Scientist: The target is a DUF542 domain-containing protein, and the binder is a nanobody.

Target sequence: MTTATQSIREIVSSQPTAAAVLQRFDIDVCAQANESLNEACAHLQLSIEQVMEKLEDGAGMQDGARRANPSEFTPSRLIQHIVRVHHKNVRQELPQLVEMAHAIADKHSERAPELRKVELLVAELHAEMCEHLRKEEHVLFPYIAQVDEAPLLAFRPPQQCFSQVGQPVFVMVQEHERALLMLTELRQLTNDFKPPVWACAGFAALYEGMRGFATNLEEHIRLENDVLFPQAIAMEAELMQPGLVQAGAQ

Starting nanobody: EVQLLESGGGEVQPGGSLRLSCAASGFTSTTLFSSWYRQAPGKQREWVSTIFANGNTKYAESVKGRFTISRDNAKNTLYLQMSSLRAEDTAVYYCAKMGVVRDPGTYRYRLEMYWGQGTLVTVKP

How do they sit together?

Colleague: Every structure and binding outcome here is computed, not measured. Numbering runs sequentially along each chain, without an antibody scheme. The binder's Phe33, Trp47, Thr50, Phe52 and Lys58 gather around Phe170 on one target helix. Its Leu32, Val100, Tyr109 and Leu111 cover another helical stretch, from target Pro230 to Ala234.

Scientist: That is our baseline. In its CDR3, Tyr109 lies against target Pro230, Gln231 and Ala234, with a backbone hydrogen bond to Gln231. Which is predicted to bind more tightly, Tyr109Leu or the baseline?

Colleague: The baseline, by far. The variant has no reliable placement, so I can only infer that leucine replaces the broad, polar-tipped ring poorly.

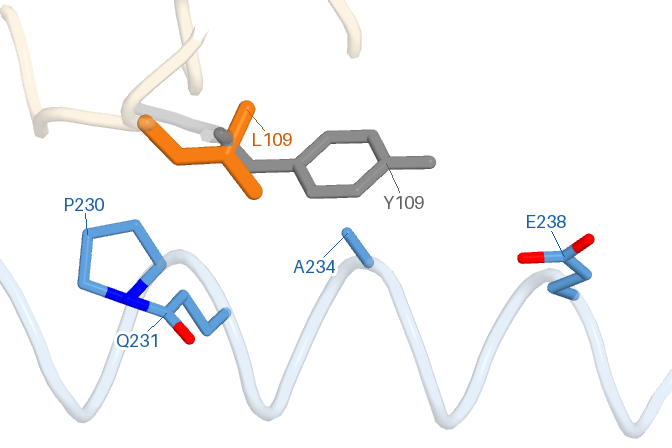
Tyr109Leu near target Pro230, Gln231 and Ala234, with the old side chain gray, the new one orange and target residues blue. Throughout, dashed lines are the polar contacts of just the one model drawn; the text goes by what most predictions agree on, which may be fewer bonds.

Scientist: Next door, Arg108 hydrogen-bonds to the backbone of target Ser71 and touches Glu72. Is Arg108Leu predicted to be beneficial, detrimental or neutral?

Colleague: Strongly detrimental, so arginine stays. The binding arrangement becomes uncertain. Leucine's side chain cannot donate a hydrogen bond and probably suits this polar patch badly.

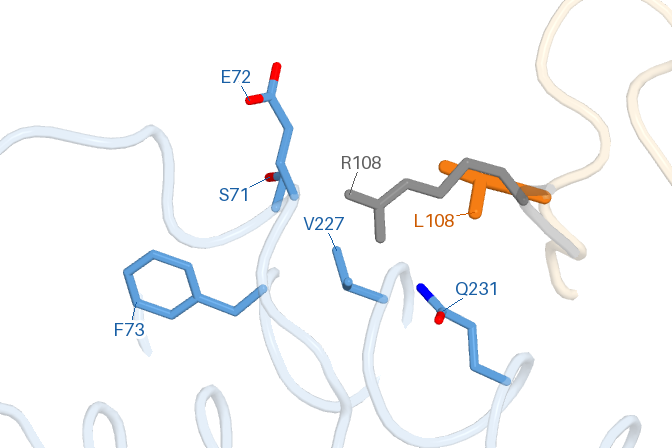
Arg108Leu beside target Ser71, Glu72 and Phe73.

Scientist: In CDR2, Asn54 rests on target Phe162. Would Asn54Tyr make a stronger or weaker candidate?

Colleague: Much weaker, the prediction suggests, and we keep asparagine. There is no dependable pose to inspect, though a rigid ring may be too bulky here.

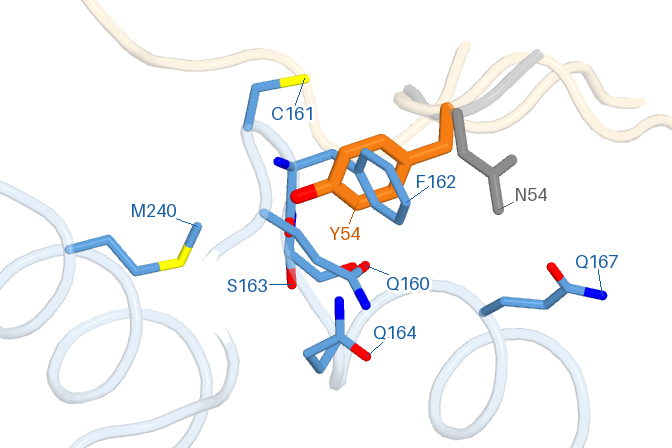
Asn54Tyr laid onto the earlier design's pose, near target Phe162, Ser163 and Gln164.

Scientist: Leu32 in CDR1 touches target Ile233. How would you classify the expected effect of Leu32Val on affinity?

Colleague: Enhancing, and it becomes the baseline. Valine still reaches Ile233, while binder Thr30 gains a hydrogen bond to the backbone of target Leu244. The shorter side chain may let the loop settle more comfortably.

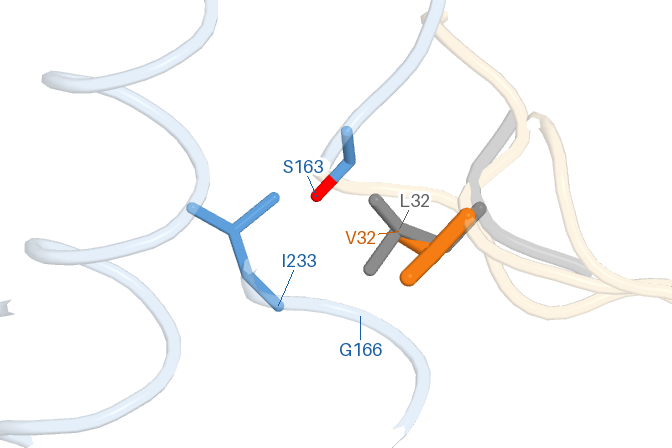
Leu32Val with target Ser163, Gly166 and Ile233.

Scientist: Now Asn54Leu/Tyr109Ser/Leu111Phe. Binder Asn54 meets target Phe162, Tyr109 has its earlier partners plus target Val245, and Leu111 sits on target Pro230 and Ile233. Does the variant or the baseline bind more tightly?

Colleague: Neither; they are predicted to be about equivalent, and the baseline stands. In a shifted pose, Leu54 contacts target Gln164, Ser109 touches Pro230 and hydrogen-bonds to Gln231, and Phe111 additionally reaches target Val169 and Phe229. Binder Arg102 gains a salt bridge to target Glu238, but Thr30 loses its hydrogen bond, and Asn56 switches its own from target Gln167 to Ser163. Gains and losses may cancel.

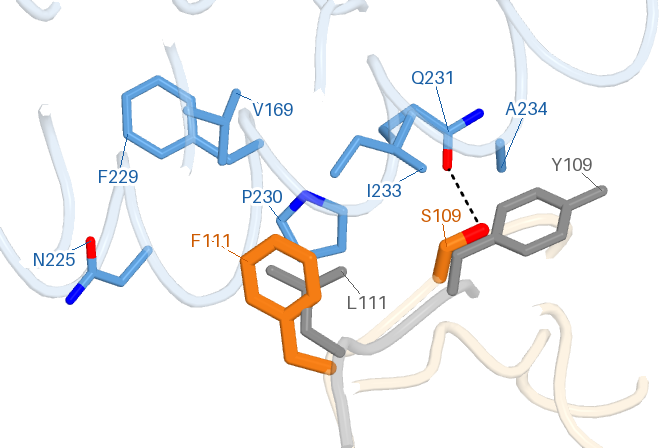
Tyr109Ser/Leu111Phe among target Val169, Phe229, Pro230, Gln231 and Ile233.

Scientist: Back in CDR1, Phe33 leans on target Phe170. Which label fits Phe33Trp: beneficial, detrimental or neutral?

Colleague: Beneficial, with a large predicted gain, so it joins the baseline. Tryptophan keeps Phe170 and adds target Gly166 and Val169. Glycine has no side chain, which probably leaves room on the helix for the larger ring. Binder Arg108 also recovers its starting hydrogen bond to Ser71.

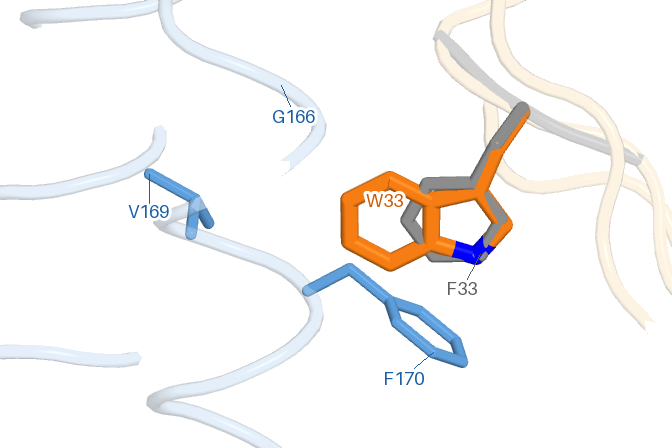
Phe33Trp at target Gly166, Val169 and Phe170, with the old binder laid onto the new pose.

Scientist: Binder Thr30 touches target Leu244 and hydrogen-bonds to its backbone. Is Thr30Leu a stronger or weaker candidate?

Colleague: Neither, as modelled, so it is set aside. Leucine touches Leu244 without the hydrogen bond, perhaps trading a polar interaction for a comparable hydrophobic one.

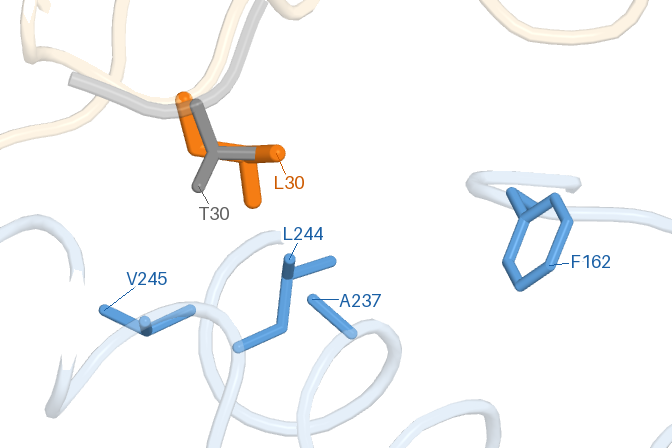
Thr30Leu near target Ala237, Leu244 and Val245.

Scientist: Gly99 in CDR3 has no consistent contact with the target. Is Gly99Val expected to enhance affinity, reduce it or leave it alone?

Colleague: Leave it about the same, and the baseline holds. Valine finds no lasting partner either. Elsewhere, binder Asn54 gains a hydrogen bond to the backbone of target Ser163, while Arg108 loses touch with target Glu72.

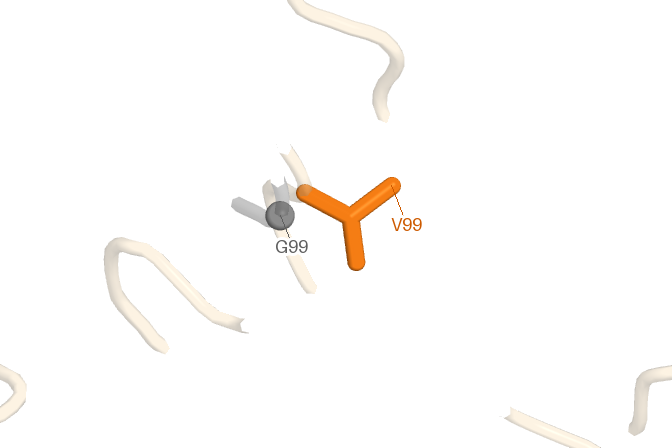
Gly99Val, with no target residue close enough to draw.

Scientist: Thr31 in CDR1 also lacks a steady partner. Between Thr31Val and the baseline, which has tighter predicted binding?

Colleague: They look alike, so nothing changes. Valine is similar in shape and also makes no regular contact, which may explain the indifference.

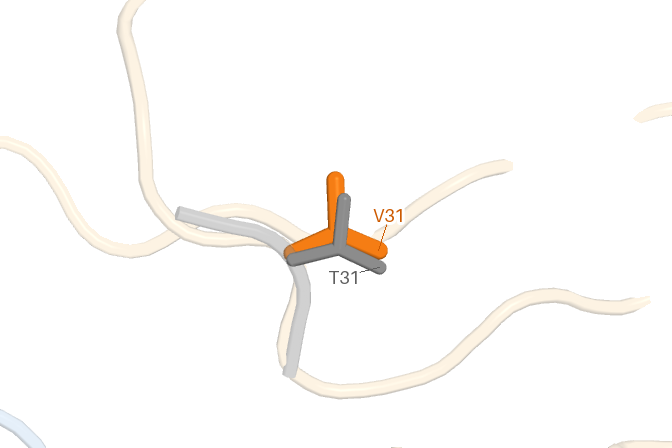
Thr31Val, with no target residue near enough to show.

Scientist: Phe52 in CDR2 covers target Gly166, Gln167 and Phe170. Does Phe52Ser count as helpful, harmful or neutral?

Colleague: Harmful to predicted binding, so phenylalanine stays. Serine holds none of those contacts. Binder Asn56 now rests against Gln167, but apparently cannot make up for the missing ring.

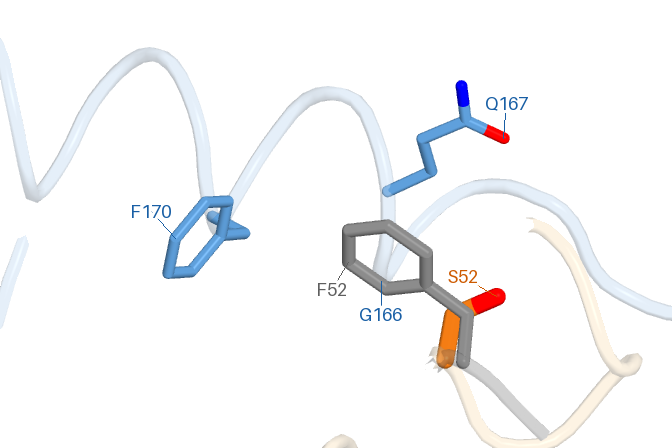
Phe52Ser facing target Gly166, Gln167 and Phe170.

Scientist: This round is Lys58Val/Tyr107Ile/Tyr109Leu. Binder Lys58 currently touches target Val171, Tyr107 grazes target Ile48 and Gln231, and Tyr109 spans target Pro230, Gln231, Ala234 and Val245. Stronger or weaker?

Colleague: Far weaker by prediction, and it is dropped. The pose moves, with Val58 only brushing target Gln167 and Phe170, Ile107 lacking a stable contact, and Leu109 keeping just Pro230 and Ala234. Binder Thr30, Trp33 and Leu111 lose their packing against target Leu244, Gly166 and Ile233, respectively. Tyr109Leu is a suspect given its earlier result, but the other swaps may contribute.

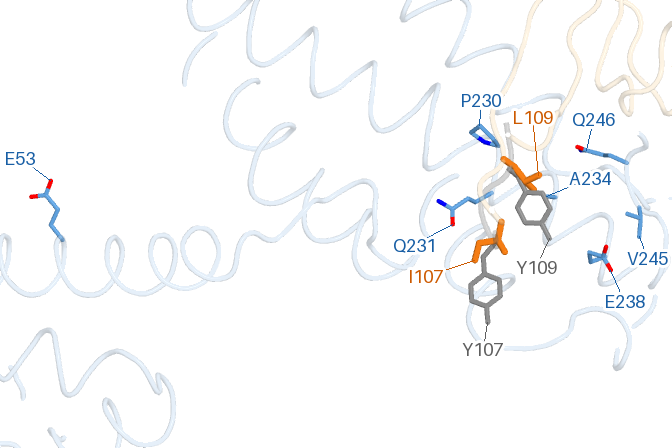
Tyr107Ile/Tyr109Leu near target Pro230, Gln231, Ala234 and Val245.

Scientist: Binder Trp33 covers target Gly166, Val169 and Phe170, Val101 meets target Gly248, and Arg108 engages target Ser71 and Glu72. How do you classify Trp33Phe/Val101Pro/Arg108Pro?

Colleague: As sharply reducing computed affinity, so the baseline remains. No trustworthy pose emerges. Reversing the tryptophan gain and removing the arginine probably both hurt, and two prolines could distort CDR3, but their shares cannot be separated.

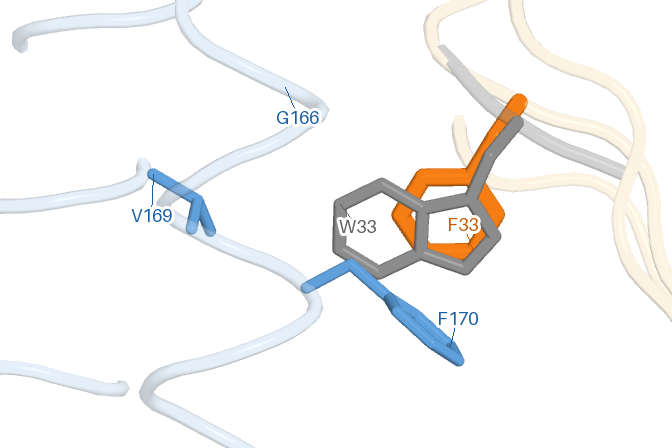
Trp33Phe beside target Gly166, Val169 and Phe170.

Scientist: Thr30Leu/Thr31Val/Gly99Val combines earlier swaps. Of those binder residues, only Thr30 has a regular partner, target Leu244. Which should bind more tightly, the combination or the baseline?

Colleague: The combination is predicted to, and it becomes the baseline, although each swap alone looks neutral. Leu30 and Leu244 share a backbone-to-backbone hydrogen bond, while both valines still lack steady contacts. Binder Ser29 now touches target Gln246 and hydrogen-bonds to its backbone, and Asn54 regains target Phe162, though Tyr109 loses its backbone bond to target Gln231. Together the swaps may reshape the loops, but no single one earns the credit.

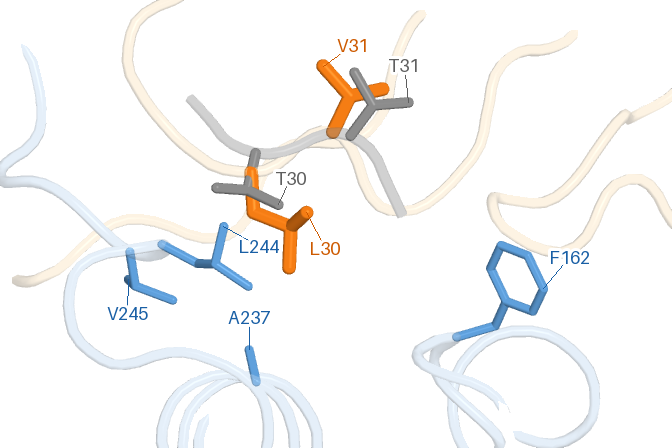
Thr30Leu/Thr31Val with target Phe162, Ala237, Leu244 and Val245.

Scientist: Binder Ala53 skims target Phe162, Val101 rests on target Gly248, and Arg110 just reaches target Pro230, Gly248 and Ala249. What label does Ala53Val/Val101His/Arg110Met get?

Colleague: Neutral in the prediction, so it is not adopted. His101 keeps Gly248, Val53 grazes target Ser163, and Met110 brushes Pro230, while binder Asn54 loses Phe162. These mostly glancing positions seem tolerant.

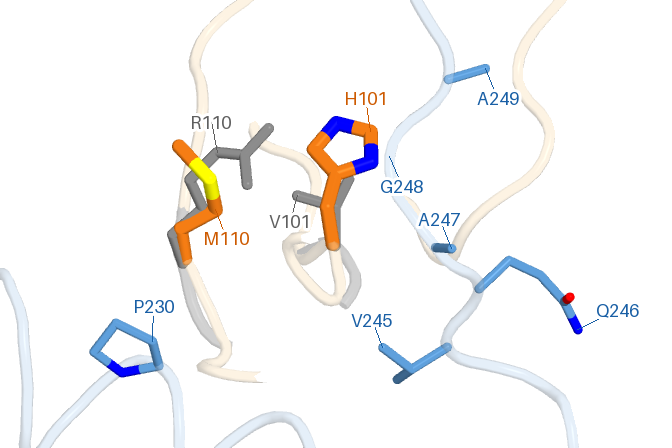
Val101His/Arg110Met near target Pro230, Gly248 and Ala249.

Scientist: Which design comes out best overall?

Colleague: The one carrying Thr30Leu/Thr31Val/Leu32Val/Phe33Trp/Gly99Val, predicted to bind far better than the start, with a confidently modelled interface.

Its sequence: EVQLLESGGGEVQPGGSLRLSCAASGFTSLVVWSSWYRQAPGKQREWVSTIFANGNTKYAESVKGRFTISRDNAKNTLYLQMSSLRAEDTAVYYCAKMVVVRDPGTYRYRLEMYWGQGTLVTVKP

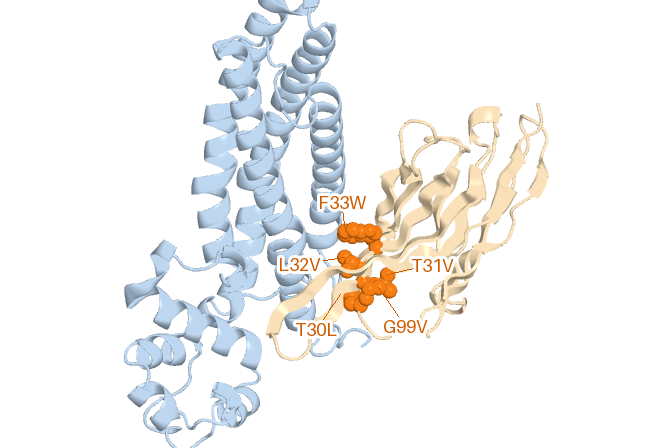
The whole final complex, with the target pale blue, the binder pale orange and side chains that differ from the start as orange spheres.

Scientist: So what does this target want from a binder?

Colleague: The predictions favor broad aromatic surfaces against the target helix from Gly166 to Phe170: tryptophan at binder position 33 and phenylalanine at 52, alongside framework Trp47. Over target Pro230 to Ala234, they favor a compact valine at 32, with Val100, Tyr109 and Leu111 supplying further packing. At the edges, they favor Arg108 reaching target Ser71, and hydrogen bonds from binder Ser29, Leu30 and Arg102 to the backbone of the target's tail. The hydrophobic swaps at 30, 31 and 99 help as a set rather than singly.

In the binder, they disfavor serine at 52, tyrosine at 54 and leucine at 108 or 109. Prolines at 101 and 108 deserve caution, and serine at 109 appears tolerable, but both judgments rest only on combined swaps.